Target, a bacterial GNAT family N-acetyltransferase: MNRRPASCAQPAAPGSGPVAPGLRRPSTSTAETVLRPATEADVGAVTHCVTAAYEHYRARLGRMPAPMLQDYKEVIRRHEVFVALADQSLCGVVVLKRTEEGFLLDNVAVSPAAQGSGIGRRLLQLAEQRARAAGYDAIYLYTHEKMLENRALYARIGYEEFARRTERGLARVYLRKRLGPARLSPAC

Starting design, a 67-residue minibinder: NREEEKRRMYESFLRALREYLGPGRELTPEQLAKARKEFEDAFESYELDRGMRRNLARLMAQEFKRE

Folding the sequences together gives this model.
Amino acid sequence: MNRRPASCAQPAAPGSGPVAPGLRRPSTSTAETVLRPATEADVGAVTHCVTAAYEHYRARLGRMPAPMLQDYKEVIRRHEVFVALADQSLCGVVVLKRTEEGFLLDNVAVSPAAQGSGIGRRLLQLAEQRARAAGYDAIYLYTHEKMLENRALYARIGYEEFARRTERGLARVYLRKRLGPARLSPAC
Amino acid sequence: NREEEKRRMYESFLRALREYLGPGRELTPEQLAKARKEFEDAFESYELDRGMRRNLARLMAQEFKRE
Repeated sequence: MNRRPASCAQPAAPGSGPVAPGLRRPSTSTAETVLRPATEADVGAVTHCVTAAYEHYRARLGRMPAPMLQDYKEVIRRHEVFVALADQSLCGVVVLKRTEEGFLLDNVAVSPAAQGSGIGRRLLQLAEQRARAAGYDAIYLYTHEKMLENRALYARIGYEEFARRTERGLARVYLRKRLGPARLSPAC
Repeated sequence: NREEEKRRMYESFLRALREYLGPGRELTPEQLAKARKEFEDAFESYELDRGMRRNLARLMAQEFKRE
């Protein structure tokens, strides 16, 4: 009975086409999609993108999701935030945090109009690259246990459950993806 | 005292909500009830800091202005 809703917290649909990870070029001749660090000039557009992306979650969750409430000026100042632009229009956001538990994928949002374009996958790949660059061998996230589509998506891209916790009445499932050695440090 | 903390935070949230609505616009009883419900749900679910409370107020004001 589970459907494939266009989830605001989900990466773009899998229909981006098969490009082997090692064959992807830095420049794309047909796509005008740019990933770059967010700046304070992006606060309005980031806030709008996240709000639009999470609106359908609000109805399903029965309350305003935490990402809609974040102060993105402060988030951009304190944490790593990247934006995706298609034809100069901001259409995706990823927020990465370093916590005492590890490297957290705190939020990923793709505007509804850009879903199905591969942007979410690119943002998730960037998140993994950032975790490796920061010296982490895993990236983790948590989601509500009832978000079955989220959990299935993350499982398909290599996340595995490692904890369940009830926090302030929210039943959370913690998922992590092991990235292997960050600097290709084989046991030689 | 958690009930007292909730009451103080709610008053802070309402002040922000009225600020975002602007002078001359009053909350209807329906709007006030909706705002209270949204605040209480967020308070029970999250560690609400001042920024989050202000953002909740801003989003609620935007909804009420569209009505």

None of these binders was made or tested; all structures and binding effects were computed.

The site centred on the target's stretch from Arg63 to Gln70, which offered exposed backbone and a hydrophobic patch of Met64, Ala66, Met68 and Leu69. The target's Arg58, Arg63 and Arg168 added positive charge. The binder met this surface with helix 2, helix 3 and the loop between them. Each step applied several swaps to the reference, meaning the best design so far.

## Step 1: positions 2 and 41

The swaps were arginine 2 to leucine and aspartate 41 to tryptophan. Arg2, in helix 1, sat near the target's like-charged Arg168, while Asp41, in helix 2, rested against its Arg63.

I read the pair as a predicted loss for binding and kept the reference. Leu2 made no lasting contact. Trp41 still lay against target Arg63, but binder Ser45 lost its hydrogen bond there, so the bulky ring may have disturbed that arginine.

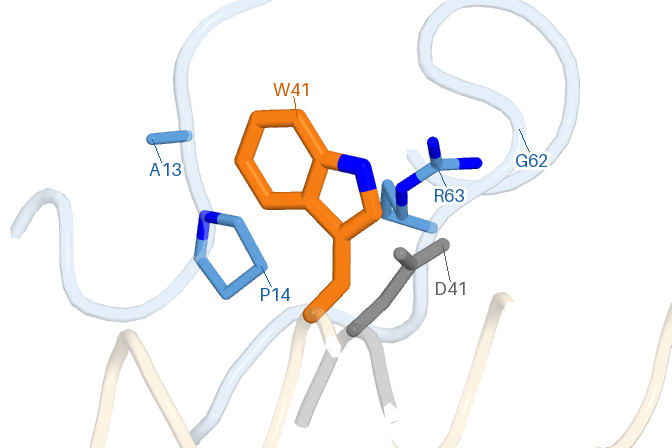
Aspartate 41 (old side chain, gray) to tryptophan (new, orange), with target residues including Gly62 and Arg63 in blue. Only one of the repeated predictions is pictured each time, with dashes for its possible hydrogen bonds; the text follows the consensus of the predictions, so the two can differ.

## Step 2: positions 1, 45 and 49

This step changed asparagine 1 to serine, serine 45 to alanine and aspartate 49 to threonine. Only Ser45, in helix 2, had engaged the target, hydrogen bonding to its Arg63.

The main finding was a stronger predicted interaction, and all three swaps entered the reference. Ala45 leaned on target Arg63, and binder Glu38 gained a hydrogen bond to the target's Met64 backbone. That bond may have helped, though no single swap could be credited.

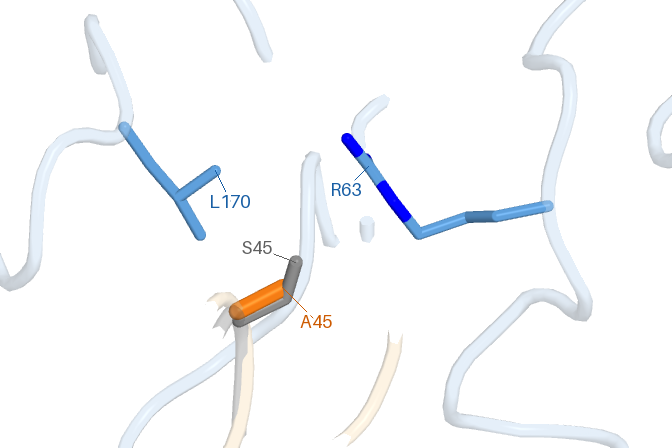
Serine 45 to alanine near target Arg63 and Leu170, with the old binder overlaid on the new pose.

## Step 3: positions 46, 51 and 59

Next came tyrosine 46 to phenylalanine, glycine 51 to threonine and leucine 59 to glutamate. From the loop, Tyr46 hydrogen bonded to the target backbone at Met64 and Ala66. In helix 3, Gly51 grazed target Leu69, and Leu59 covered target Met64 and Met68.

In summary, predicted binding went sharply downward, and the swaps were dropped. Phe46 lacked the hydroxyl for those bonds, Thr51 met target Asp71, and Glu59 approached target Glu55. Lost hydrogen bonds and charge repulsion were both plausible causes.

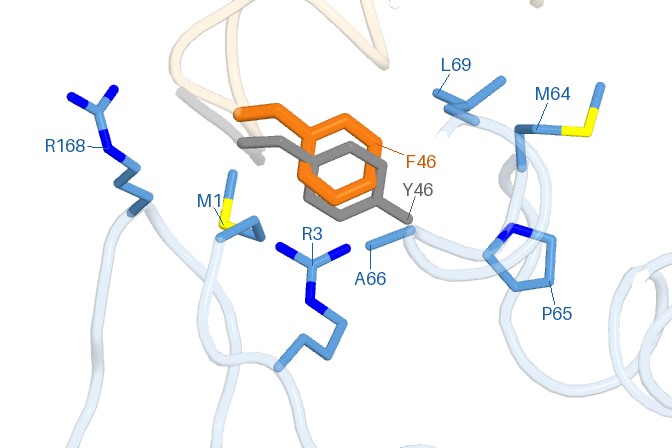
Tyrosine 46 to phenylalanine, with target Met64, Pro65, Ala66 and Leu69.

## Step 4: positions 44, 51 and 59

The swaps were glutamate 44 to glutamine, glycine 51 to serine and leucine 59 to phenylalanine. Glu44 and Gly51 had brushed target Arg168 and Leu69 respectively, and Leu59 lay on the target's two methionines.

The variant's modelled grip was about as tight as before, so the reference stood. Gln44 and Ser51 made only glancing contacts. Phe59 kept both methionines and reached target Thr51, suggesting room for a larger hydrophobic group.

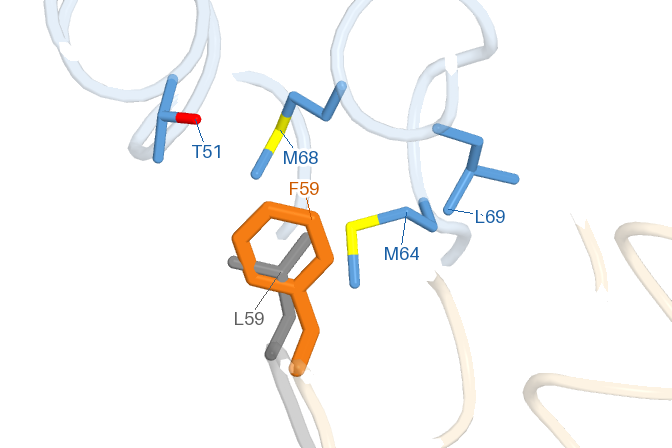
Leucine 59 to phenylalanine, with target Thr51, Met64, Met68 and Leu69.

## Step 5: positions 42, 51 and 59

This step combined alanine 42 to phenylalanine, glycine 51 to tryptophan and leucine 59 to asparagine. Both small residues had skimmed target Leu69, while Leu59 contacted target Met64 and Met68.

I saw a large predicted loss for binding and discarded the set. The binder could not be placed reliably, leaving no contacts to explain it. Crowding and lost hydrophobic packing were only guesses.

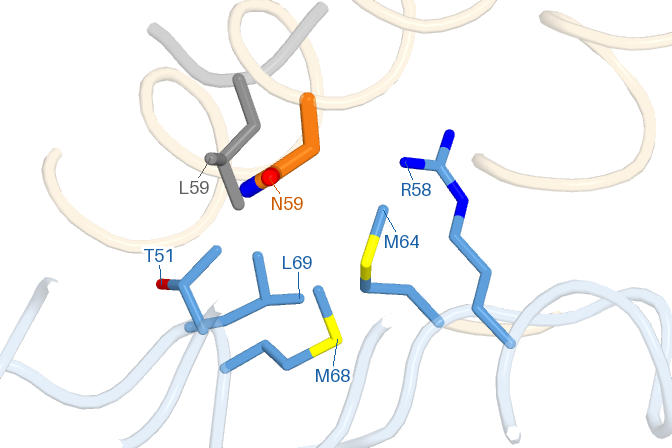
Leucine 59 to asparagine, with target Thr51, Met64 and Met68.

## Step 6: positions 30, 51 and 53

The swaps were glutamate 30 to aspartate, glycine 51 to alanine and arginine 53 to glycine. Only Gly51 had reached the target, lightly, at Leu69.

The point to note was that they strengthened the modelled interaction, giving a new reference. Ala51 settled against target Asp71, while the other two stayed off the interface. Its methyl group may have added packing and steadied helix 3, but the swap was not tested alone.

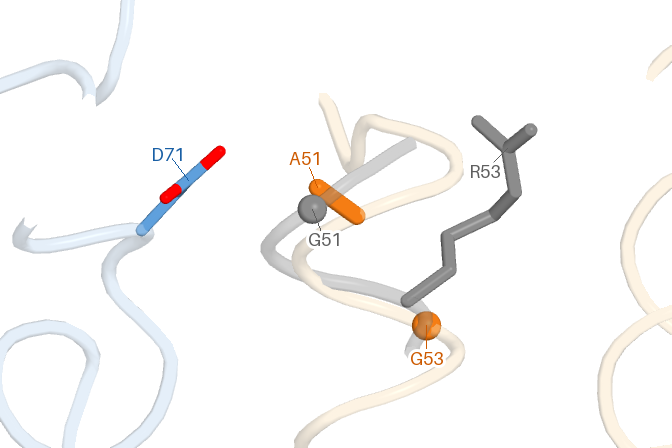
Glycine 51 to alanine and arginine 53 to glycine, with target Asp71.

## Step 7: positions 38 and 47

Next were glutamate 38 to threonine and glutamate 47 to methionine. Glu38, in helix 2, formed a salt bridge with target Arg58 and a hydrogen bond to the target's Met64 backbone. Glu47, in the loop, lay against target Arg168.

The direction for predicted binding was downward, and neither swap was kept. Met47 preserved its contact, but Thr38 held nothing steadily, making position 38 the likelier cause.

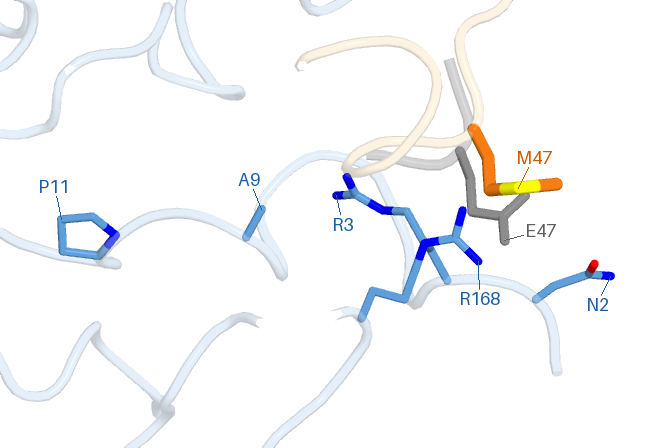
Glutamate 47 to methionine, with target Arg168 and residues near the target's N terminus.

## Step 8: positions 38 and 48

This step changed glutamate 38 to aspartate and leucine 48 to valine. Glu38 linked target Arg58 and Met64, and the loop's Leu48 just reached target Leu69.

The variant's predicted grip was looser than before, and it was set aside. Asp38 kept the salt bridge but not the backbone bond, and Val48 lost contact. Reach therefore seemed to matter at 38 as well as charge.

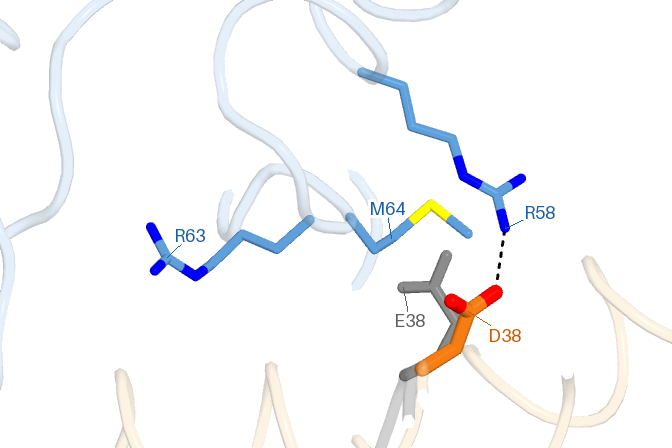
Glutamate 38 to aspartate, with target Arg58, Arg63 and Met64.

## Step 9: positions 43, 47 and 59

The swaps were phenylalanine 43 to leucine, glutamate 47 to lysine and leucine 59 to glutamine. Phe43 grazed target Arg168, Glu47 rested on it, and Leu59 covered the target's methionines.

To my eye this was a heavy loss for computed binding, so the reference stayed. Leu43 made a backbone hydrogen bond to target Arg168, which Lys47 scarcely reached. Gln59 hydrogen bonded to target Thr51 and the Met68 backbone. These bonds apparently could not offset reduced hydrophobic packing and a positive charge beside an arginine.

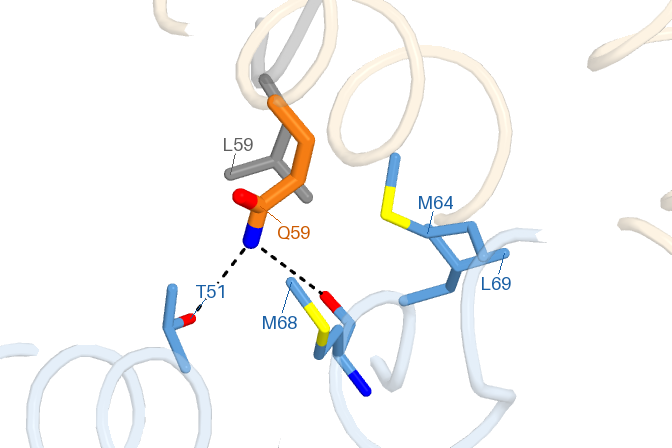
Leucine 59 to glutamine, with target Thr51, Met64 and Met68.

## Step 10: positions 34 and 45

Helix 2 took two swaps, lysine 34 to arginine and alanine 45 to serine. Lys34 had no stable contact in the reference, and Ala45 sat against target Arg63 and Leu170.

What mattered was that the predicted interaction strengthened, and both were carried forward. Arg34 stayed free. Ser45 kept the Leu170 contact and hydrogen bonded to target Arg63 and the Arg168 backbone. Binder Lys37 and Asp41 gained hydrogen bonds to target Gly62 and Arg63 respectively. This network, richer than serine's original one, may explain why the residue removed in step 2 now suited the site.

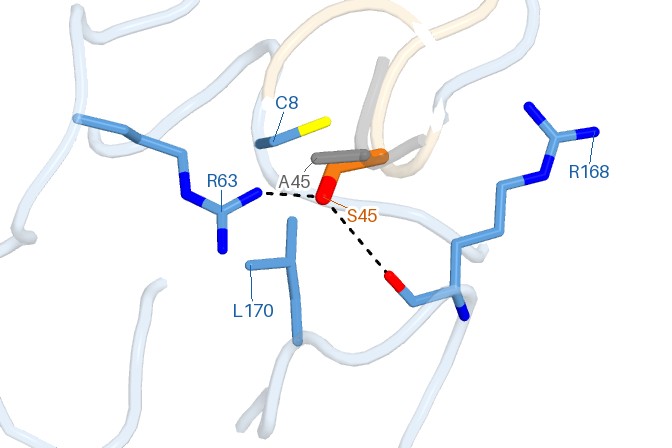
Alanine 45 to serine, with target Arg63, Arg168 and Leu170.

## Step 11: positions 41, 42 and 45

This step combined aspartate 41 to glutamate, alanine 42 to valine and serine 45 to glutamate. Asp41 and Ser45 both held target Arg63, and Ala42 brushed target Leu69.

In short, modelled binding fell steeply, and nothing was kept. Glu45 formed a salt bridge with target Arg63 and Val42 pressed on Leu69, but Glu41 nearly lost contact. Binder Lys37 lost its hydrogen bond and Glu47 its salt bridge to target Arg168. The larger side chains probably disrupted the close fit.

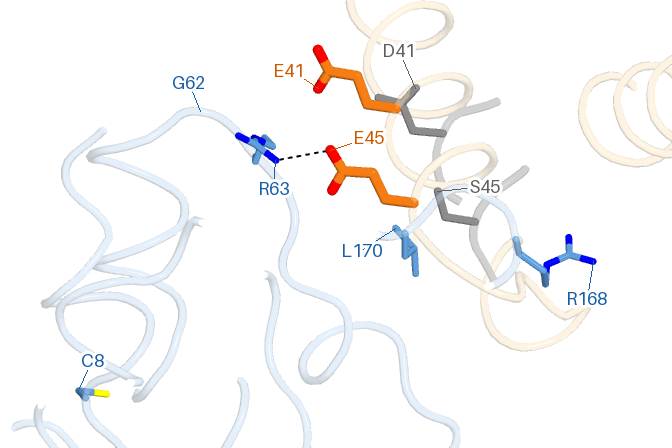
Serine 45 and aspartate 41 each to glutamate, with target Gly62, Arg63, Arg168 and Leu170.

## Step 12: positions 45 and 59

The swaps were serine 45 to threonine and leucine 59 to valine. Ser45 bridged target Arg63 and Arg168, while Leu59 lay over target Met64 and Met68.

The variant's computed grip was much looser, leaving the reference unchanged. Val59 still met both methionines, but Thr45 lost the Arg168 bond. Binder Lys37 and Glu38 also let go of the target backbone, although salt bridges appeared elsewhere. Branching near the main chain may have fitted poorly at either helical position.

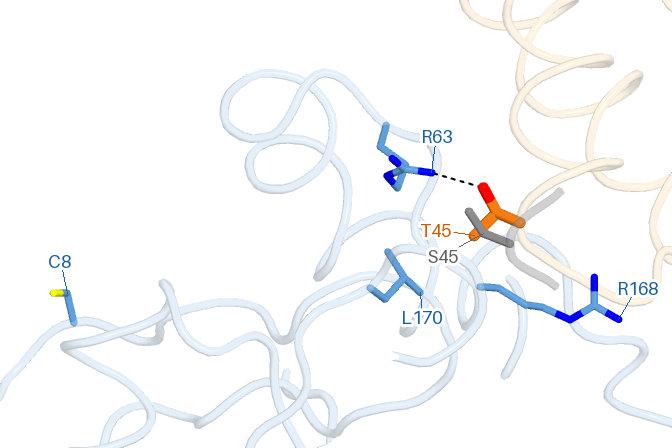
Serine 45 to threonine, with target Arg63, Arg168 and Leu170.

## Step 13: positions 44, 45 and 59

Next came glutamate 44 to aspartate, serine 45 to arginine and leucine 59 to phenylalanine. Glu44 skimmed target Arg168, Ser45 bonded to target Arg63 and Arg168, and Leu59 sat on the hydrophobic patch.

I judged this a large predicted loss and dropped it. Arg45 put positive charge beside target Arg63, and binder Glu38 lost its salt bridge. Since Asp44 changed little and Phe59 had been tolerated in step 4, the arginine was the main suspect.

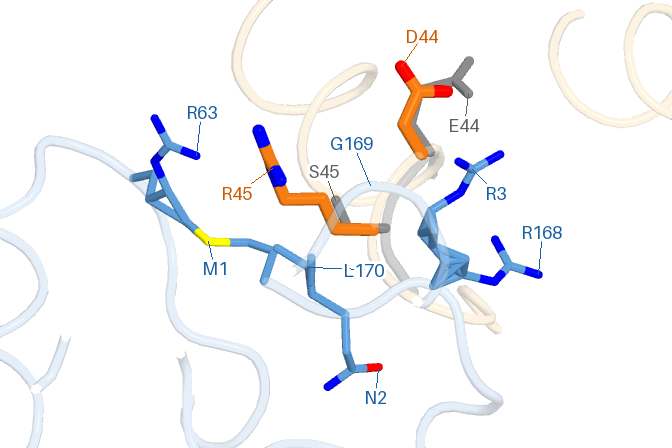
Serine 45 to arginine and glutamate 44 to aspartate, with target Arg63, Arg168, Gly169 and Leu170.

## Step 14: positions 58, 59 and 63

Helix 3 received arginine 58 to tyrosine, leucine 59 to valine and glutamate 63 to tryptophan. The binder's Arg58 grazed target Thr47, its Leu59 covered the target's methionines, and its Glu63 paired with the target's Arg58.

The key result was a greatly weakened predicted interaction, and the set was discarded. No dependable pose emerged, so contacts offered no explanation. Removing the salt bridge may have contributed.

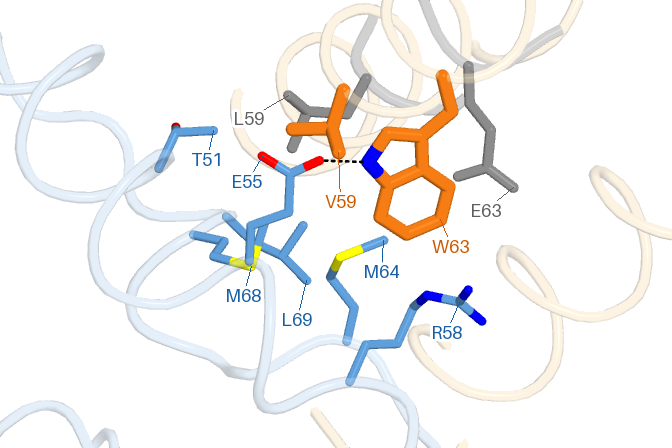
Leucine 59 to valine and glutamate 63 to tryptophan, with target Glu55, Arg58, Met64 and Met68.

## Step 15: positions 45 and 52

The swaps were serine 45 to tryptophan and methionine 52 to tryptophan. Ser45 touched target Arg63, Arg168 and Leu170, and Met52, in helix 3, rested on target Leu69.

Overall, expected binding moved far downward, and the reference stood. Trp52 stayed on Leu69, while Trp45 left Arg63 and lay along target Arg168 to Leu170. The binder shifted, and its Tyr46 lost the bond to target Ala66, probably displaced by the added bulk.

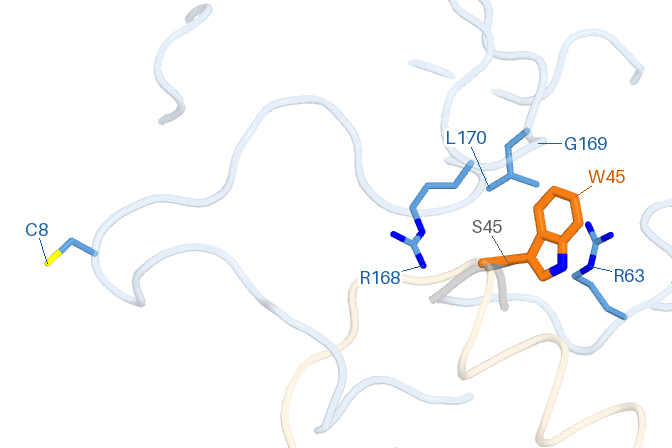
Serine 45 to tryptophan, with target Arg63, Arg168, Gly169 and Leu170.

## Step 16: positions 32, 41 and 45

This step changed leucine 32 to glutamate, aspartate 41 to alanine and serine 45 to alanine. Leu32 lay off the interface, whereas Asp41 and Ser45 hydrogen bonded to target Arg63.

The variant's predicted grip was looser than before, and it was not kept. Both alanines touched Arg63 without hydrogen bonding, binder Lys37 released target Gly62, and Glu32 made no lasting contact. The thinner polar network was a likely cause.

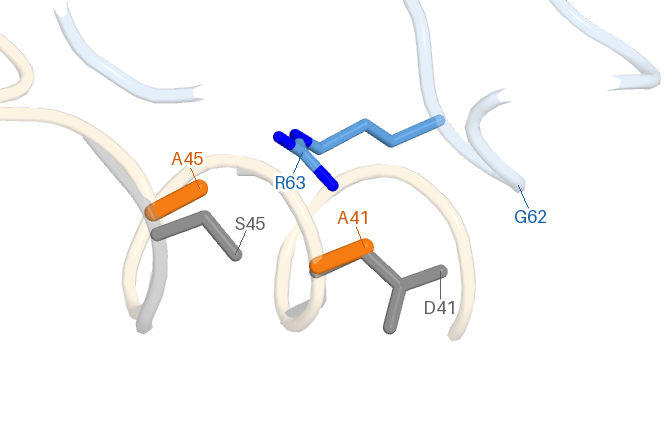
Serine 45 and aspartate 41 each to alanine near target Gly62 and Arg63, with the old binder overlaid on the new pose.

## The design and its target

The best design was the reference from step 10: SREEEKRRMYESFLRALREYLGPGRELTPDQLARARKEFEDAFESYELTRAMGRNLARLMAQEFKRE

Its predicted binding was far better than the start's, and its interface was modelled with confidence. It carried Ser1, Asp30, Arg34, Thr49, Ala51 and Gly53, with Ser45 restored. Of the changed residues only Ala51 steadily touched the target, so direct contacts explained the gain only in part.

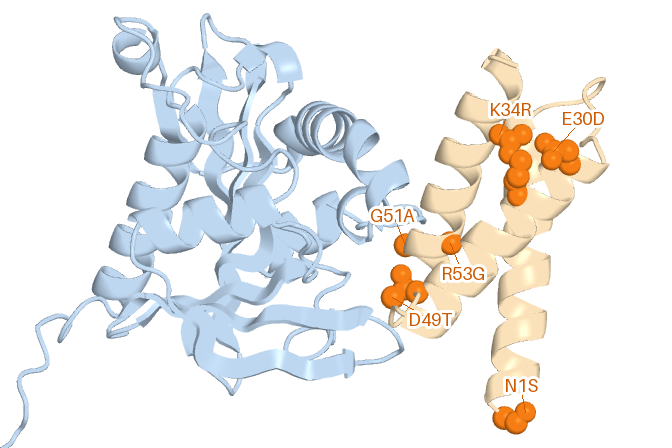
The final complex, with the target pale blue, the binder pale orange and side chains that differ from the start as orange spheres.

The predictions favored a hydrophobic face on helix 3, with binder Met52, Leu56 and Leu59 covering target Met64, Met68 and Leu69, and a small alanine at 51 beside target Asp71. Phenylalanine could be tolerated at 59, but every variant with valine or a polar residue there fared much worse, always alongside other swaps.

Around that face, they favored hydrogen bonds to the target backbone from binder Lys37, Glu38, Ser45, Tyr46 and Asn55. They also favored acids facing the target's arginines: a full-length Glu38 and Glu63 at target Arg58, Asp41 at target Arg63, and Glu47 at target Arg168. The changes to avoid, on these predictions, were bulk, branching or charge at binder position 45, shortening Glu38, removing the Tyr46 hydroxyl, and placing like charges across the interface.